Side-chain preferences of a nanobody against a YbjN domain protein

A surface that mixes aromatic rings with charges of both signs poses a double problem for a binder: it has to cover the nonpolar parts while leaving each charged group with either water or a suitable partner. The site considered here, on a YbjN domain-containing protein from Alphaproteobacteria, is such a surface, and the binder is a nanobody (VHH). Every structure and binding outcome below is a computational prediction, not a measurement.

Target sequence: MAPSQNQHDILLGDPIELVTRFVTNQDWLLQRRAENAVLVEVPGKWCDYQLAVTWQHNEEAMQVTCRIDVRCENDRMGDIALLAALLNQQIFMGHLALDIGTGELELRHTLPLRGAGGATPEQIEDVVDIMLGECEHCFPAIYQVAQGALSANDAAAAVMFTTEGEA

Starting nanobody: EVQLVESGGGVVQPGGSLRLSCAASGFTFKNHAMSWVRQAPGKGPEWVSSISKDEDGTMYADSVKGRFTISRDNSKNTLYLQMNSLRPEDTALYYCAKDITPRSYYGRSSQGTLVTVSS

Here is the predicted structure of the unmutated complex.
């Protein structure tokens, strides 16, 4: 019977507590914690990522965003927008969103949980790990296009080949 | 506090080679990606190459790809740029930068080392 009671029955209903425990176990920098939100700085291979997890109460969904610290200047905005569209065809989880006003990019994903009673620790781990991996995988292409060193088409092609095939 | 000191520049003929060094202090070198930037006379800064924190990742501008090699020694807090097959258009002030930064912020904390490629 009853798993006696695990005060951390957050598996049943509190994704923010699950995220908080996960990021604490990773020894990442927890910058802010509120009832329905967590902001974390995650060290990456090229830069530190700003990972934000929010609970959207009305939709009963967990929204995850990972800001990629590359600022796109105005003369590169068109190429970055094209690159985001091309990369979004290949990204497994989430999508790149470009803020035209600031030139900032982020990867976004929303996990609906209505009717589920919460998330499992494995779901939390997978969403965070996969999104961070997508950010790392795409970062060189994003940076090089933002610098004007590579066209969007060439950069997107380079990402596709790094997933490798047969050769 | 943060100090970056470049060296290894000089005058070389086209086709020659130079190896630039950047000695870093005032921060935990291994925790930051590093970049080389150059500025030719009368032009704005141009990104040349970057290397990841763990040395596994490198990126190069198309204009130098195949000719330049970025590397780092985290035990010596030193960043390197091996420049081969140099061309007159490589003439510039070269400097290193901490982190992956937008083009407009490069060069604030160092004087750089001058590379002149001419016959």

Residues are numbered sequentially along each chain, not by an antibody scheme. Each mutant is made from, and compared with, the best design so far, called the parent.

The first mutant is S52Y. Binder Ser52 rests against target Lys45 and Trp46. If we introduce tyrosine here, what we see is far looser predicted binding, and the parent stays. The mutant cannot be placed reliably on the target, so there are no new contacts to read. A plausible reason is that a phenol ring needs much more room than the serine occupies.

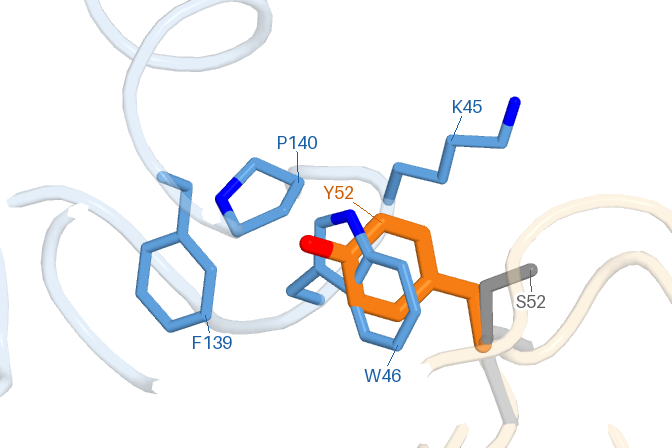
S52Y laid onto the parent's pose near target Lys45, Trp46, Phe139 and Pro140, with the old side chain gray, the new one orange and target residues blue. The close-ups each come from a single predicted structure, whose polar contacts are dashed; the text goes by what most predictions agree on, which may be fewer bonds.

Y105D replaces a binder tyrosine that makes no consistent contact with the target. Modeling suggests that the binder gains affinity, and this mutant becomes the parent. Asp105 has no lasting contact either, but nearby binder Arg103 now forms a salt bridge with target Asp75 and lies against target Arg76, despite their like charges. The benefit may therefore be indirect, through a change in how the binder loop sits.

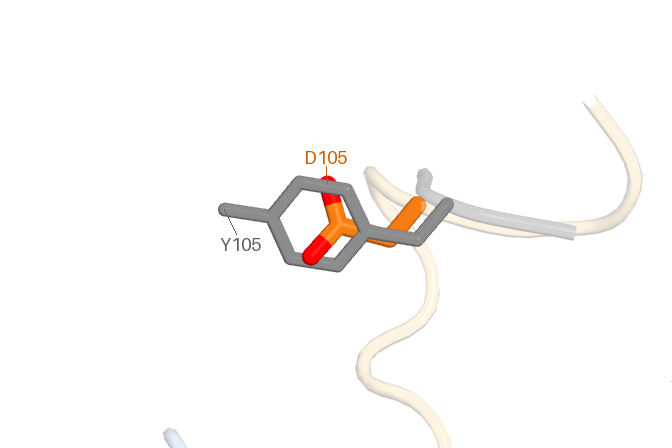
Y105D, with no target residue near enough to be drawn.

S52L puts a branched aliphatic group in place of the binder serine beside target Lys45 and Trp46. According to the prediction, it makes the binder far worse at holding the target, and it is dropped. No trustworthy arrangement of the complex emerges. Since leucine fares like tyrosine, size is a likelier cause than aromatic character.

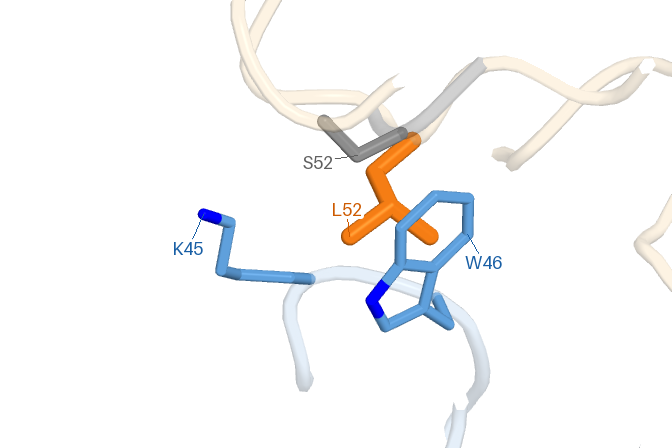
S52L laid onto the parent's pose, with target Lys45 and Trp46.

I100L alters the binder residue that sits against target Trp46, Phe139 and Tyr143. In this mutant, predicted recognition of the target is improved over the parent, so Leu100 is carried forward with Asp105. Leucine meets the same aromatic rings. Elsewhere, binder Lys53 gains contact with target Cys47, and target Glu73 picks up packing from binder Pro102 and a backbone hydrogen bond from binder Arg103. Moving the side-chain branch one carbon outward probably lets the loop settle more comfortably while keeping the rings covered.

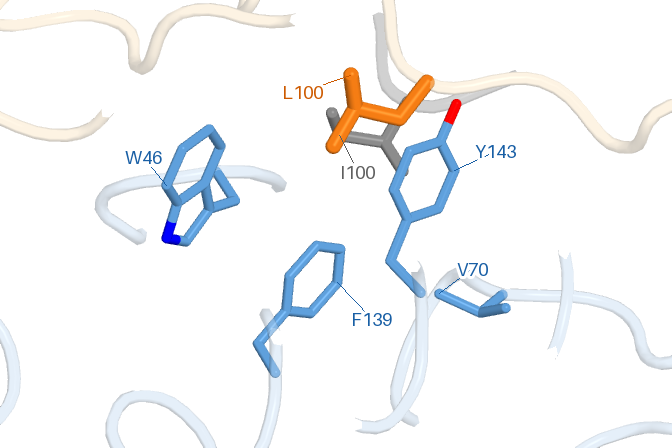
I100L among target Trp46, Val70, Phe139 and Tyr143.

P102S removes a binder proline that lies against target Arg71 and Glu73. Think of it as a neutral substitution for predicted binding; the parent is unchanged. Serine only grazes those residues, and binder Lys53 loses its contact with target Cys47. Neither the proline's rigidity nor its packing appears essential.

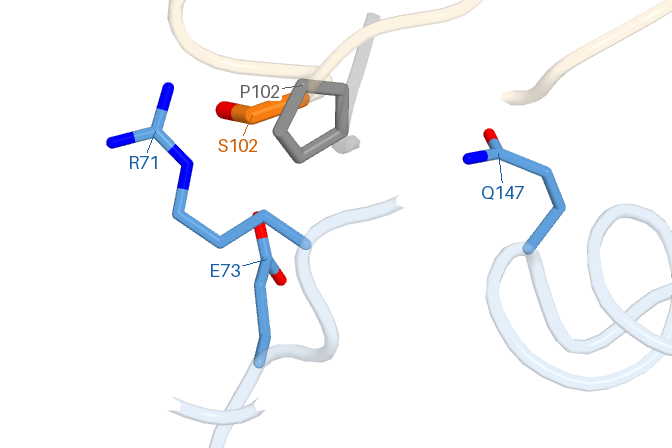
P102S with target Arg71, Glu73 and Gln147.

L100G takes away the binder side chain touching target Trp46, Phe139 and Tyr143. If we introduce glycine, the computed result is far looser binding, and Leu100 stays. Gly100 makes a backbone hydrogen bond to target Tyr143, but the packing against the rings is gone. Binder Lys53 also loses its contact with target Cys47 and its salt bridge with target Asp48, and binder Thr101 loses a backbone hydrogen bond to target Gln147. The leucine seems to act as a hydrophobic anchor, and glycine's flexibility may add to the cost of removing it.

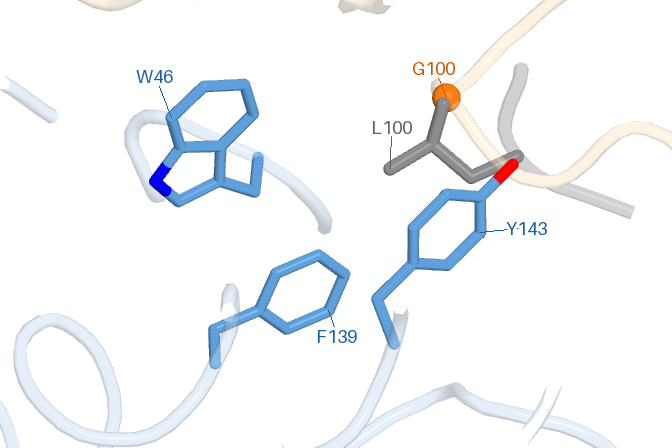
L100G with target Trp46, Phe139 and Tyr143.

S52Y is next made in the parent carrying I100L/Y105D, where binder Ser52 still touches target Lys45 and Trp46. Modeling suggests a large loss of affinity, and the serine is kept. Once more the complex has no dependable structure, so the changes in the other loop apparently make no room for a ring here.

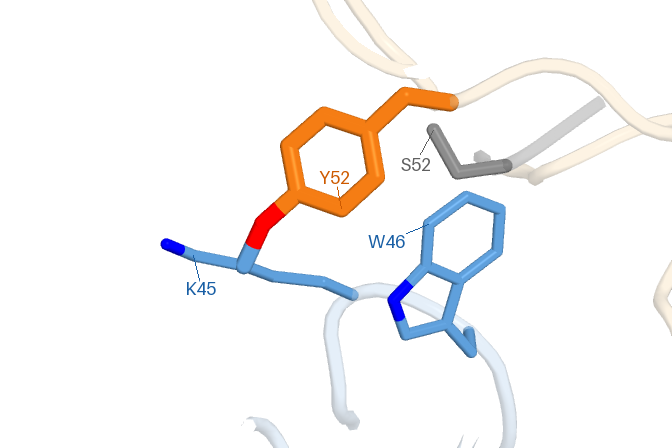
S52Y with target Lys45 and Trp46.

S104A removes the hydroxyl from a binder serine that hydrogen-bonds to target Glu73 through both side chain and backbone. According to the prediction, the binder is no better or worse at holding the target, and the parent stays. Alanine keeps the backbone bond and rests against the glutamate, while binder Tyr106 loses its packing against target Gln147. The hydroxyl looks dispensable, perhaps because water competes well for such a bond.

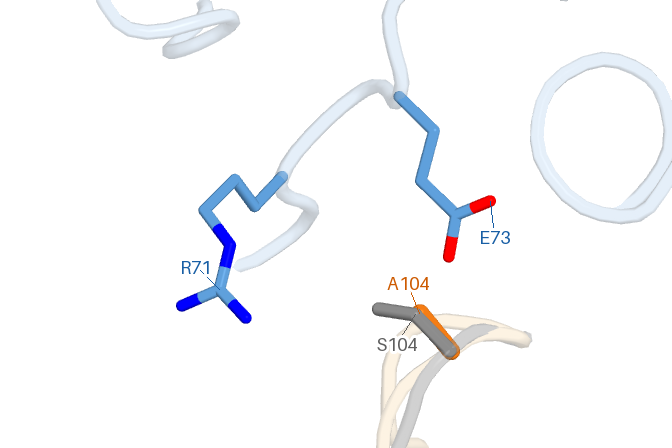
S104A with target Arg71 and Glu73.

R103E reverses a charge. Binder Arg103 forms salt bridges with target Glu73 and Asp75, makes a backbone hydrogen bond to that glutamate, and lies against target Arg76 and Gln147. In this mutant, predicted recognition is poorer than in the parent, so the arginine remains. Glu103 finds no stable partner, and binder Lys53, Thr101 and Pro102 lose contacts with target Cys47, Gln147 and Glu73, respectively. The target's acidic pair probably repels the new carboxylate.

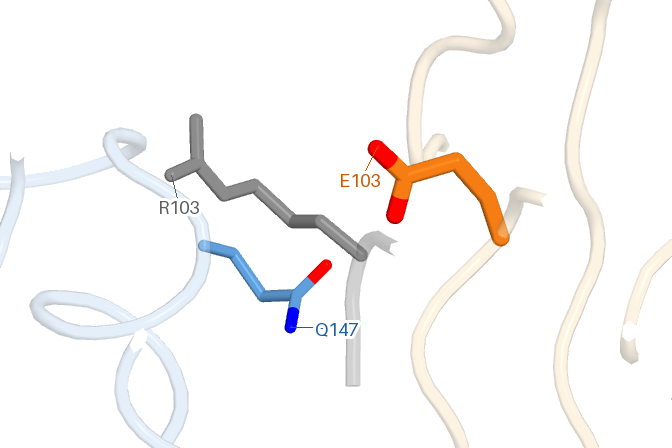
R103E near target Gln147, with the parent laid onto the mutant's pose.

D105E lengthens a binder side chain that only brushes target Arg71. In the model this counts as a neutral change for binding, and Asp105 is retained. Glutamate does reach the arginine and forms a salt bridge. The cost of desolvating the charges and ordering a longer side chain may cancel the attraction.

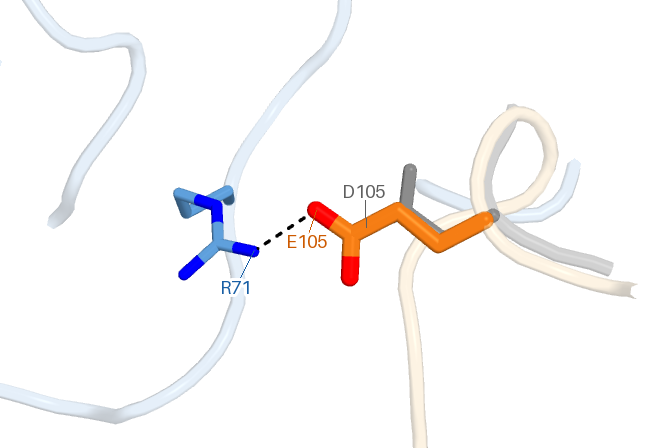
D105E with target Arg71.

I51R/S104F changes binder Ile51, in marginal contact with target Trp46, and binder Ser104, hydrogen-bonded to target Glu73. If we introduce both, we see looser predicted binding, and neither is kept. Arg51 remains at the fringe of the tryptophan. Phe104 leans on the glutamate without either of the serine's hydrogen bonds, and binder Arg103 loses its backbone bond and salt bridge to the same residue. Disruption around target Glu73 is a reasonable explanation, although the arginine at 51 could also disturb the nanobody's own packing.

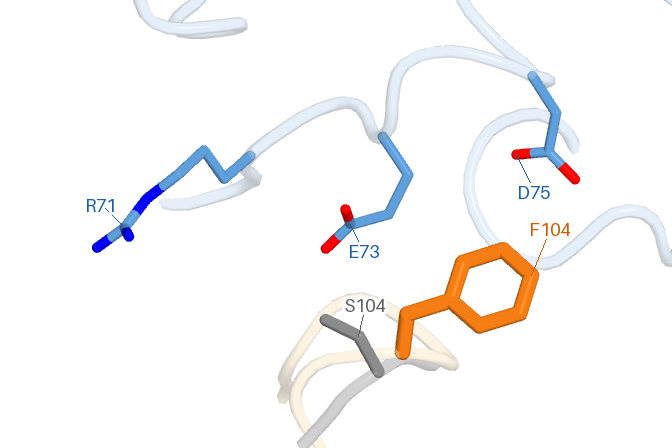
The S104F substitution of I51R/S104F, with target Arg71, Glu73 and Asp75.

K53N/T101K removes a lysine from one binder loop and adds one to another. Lys53 hydrogen-bonds to the backbone of target Gly44 and Lys45, touches both along with target Cys47, and pairs with target Asp48. Thr101 makes a backbone hydrogen bond to target Gln147. Modeling suggests that the binder gains affinity, and both substitutions enter the parent.

Asn53 keeps the bonds to the target backbone and the packing against target Lys45, without the salt bridge, and Lys101 directs its backbone bond to target Tyr143. Binder Trp47 loses contact with target Ala149, binder Arg103 its backbone bond to target Glu73, and binder Tyr106 a hydrogen bond to target Gln147. These contacts do not explain the gain, and neither substitution can be credited alone.

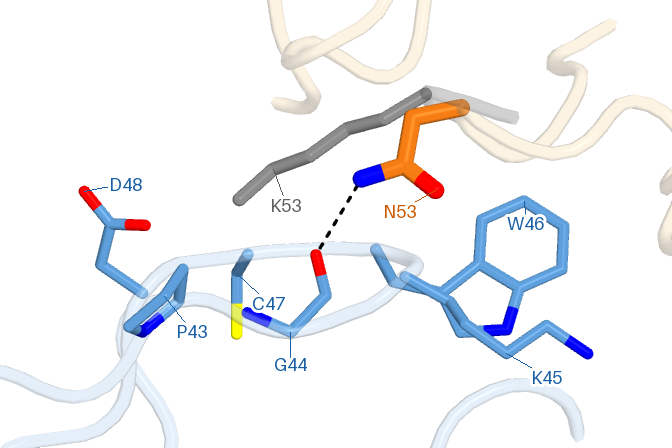
The K53N substitution of K53N/T101K, with the target segment from Pro43 to Asp48.

P102W puts an indole where the binder proline meets target Arg71 and Glu73. According to the prediction, it makes the binder worse at holding the target, and Pro102 stays. The tryptophan spreads across target Asp69, Val70, Arg71, Phe139, Tyr143 and Ala146, but does not touch Glu73. A wider footprint is thus no guarantee of a better fit; the ring may strain the loop or screen charged groups from water.

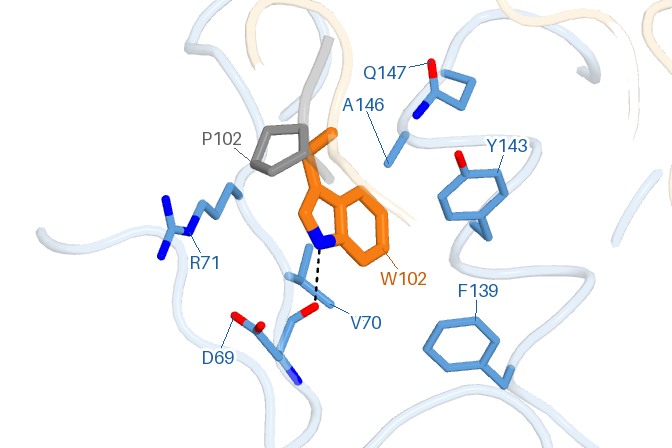
P102W with target Asp69, Val70, Arg71, Phe139, Tyr143, Ala146 and Gln147.

S52Y/R103N replaces the binder serine next to target Lys45 and Trp46, together with the binder arginine that bridges target Glu73 and Asp75 and touches target Arg76 and Gln147. Predicted recognition is far poorer than in the parent, which is retained. Tyr52 does lie against the serine's partners here, but binder Asn53 loses its bonds to the target backbone and binder Asp54 its packing against target Lys45. Asn103 offers just a hydrogen bond to target Gln147. New hydrogen bonds from binder Lys65 and Leu100 to the backbone of target Ala149 and Trp46 do not compensate. The tyrosine may push its loop out of position, in line with the earlier mutants at 52, though the missing salt bridges could contribute too.

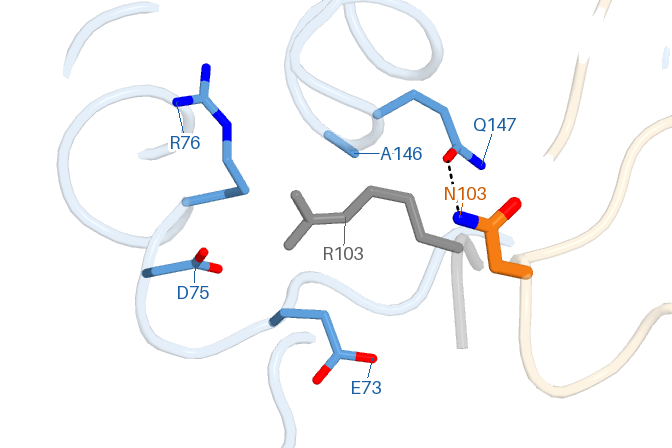
The R103N substitution of S52Y/R103N, with target Glu73, Asp75, Arg76, Ala146 and Gln147.

D54L/G57N changes binder Asp54, which lies against target Lys45 in a salt bridge, and binder Gly57, which scarcely reaches target Trp46. Think of the pair as a large downgrade to predicted binding; neither is carried forward. Leu54 makes no persistent contact, while Asn57 presses on the tryptophan. Binder Asp56 takes over the salt bridge and binder Trp47 regains target Ala149, but binder Pro102 and Arg103 lose packing against target Glu73 and Arg76, respectively. The lost aspartate, crowding where the glycine was, or both may be responsible.

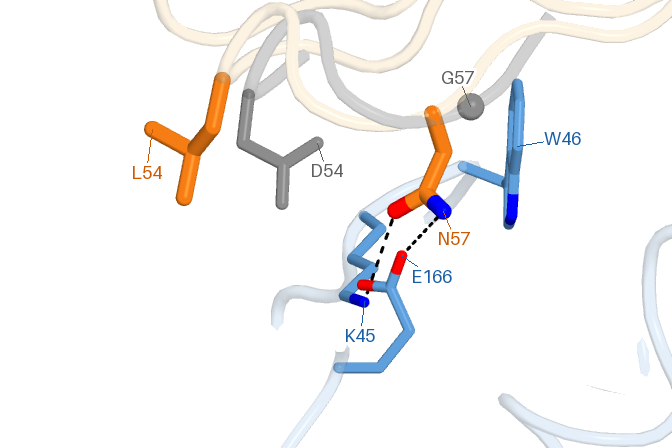
D54L/G57N with target Lys45, Trp46 and Glu166.

The best design overall is K53N/I100L/T101K/Y105D. It is predicted to bind far better than the starting nanobody, and its interface is modeled with confidence.

Final sequence: EVQLVESGGGVVQPGGSLRLSCAASGFTFKNHAMSWVRQAPGKGPEWVSSISNDEDGTMYADSVKGRFTISRDNSKNTLYLQMNSLRPEDTALYYCAKDLKPRSDYGRSSQGTLVTVSS

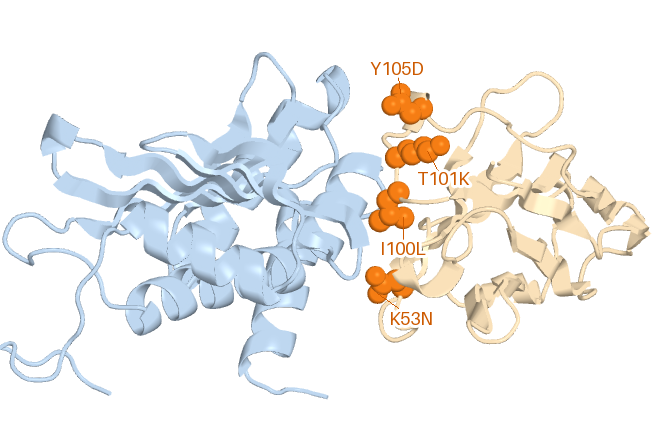
The whole final complex, with the target pale blue, the binder pale orange and the side chains of K53N/I100L/T101K/Y105D as orange spheres.

The predictions favor a binder that covers the target's aromatic patch with well-fitted nonpolar side chains. Binder position 100 meets target Trp46, Phe139 and Tyr143, where leucine is preferred to isoleucine and glycine is strongly disfavored. Binder Ala33, Trp47 and Met59 extend this packing, though they are not varied here. Beside target Lys45, the favored binder arrangement is a small serine at 52, a residue at 53 that hydrogen-bonds to the target backbone, and Asp54 with Gly57. The evidence for that last pair, as for Asn53 with Lys101, comes only from joint substitutions.

On the charged side, the predictions favor binder Arg103 facing target Glu73 and Asp75, a small residue at 104 that preserves the backbone bond to that glutamate, and either acid over tyrosine at 105, which pairs with target Arg71 in the final design. Proline or serine serves at 102. They disfavor bulk at 52, tryptophan at 102, negative charge at 103 and possibly a large ring at 104.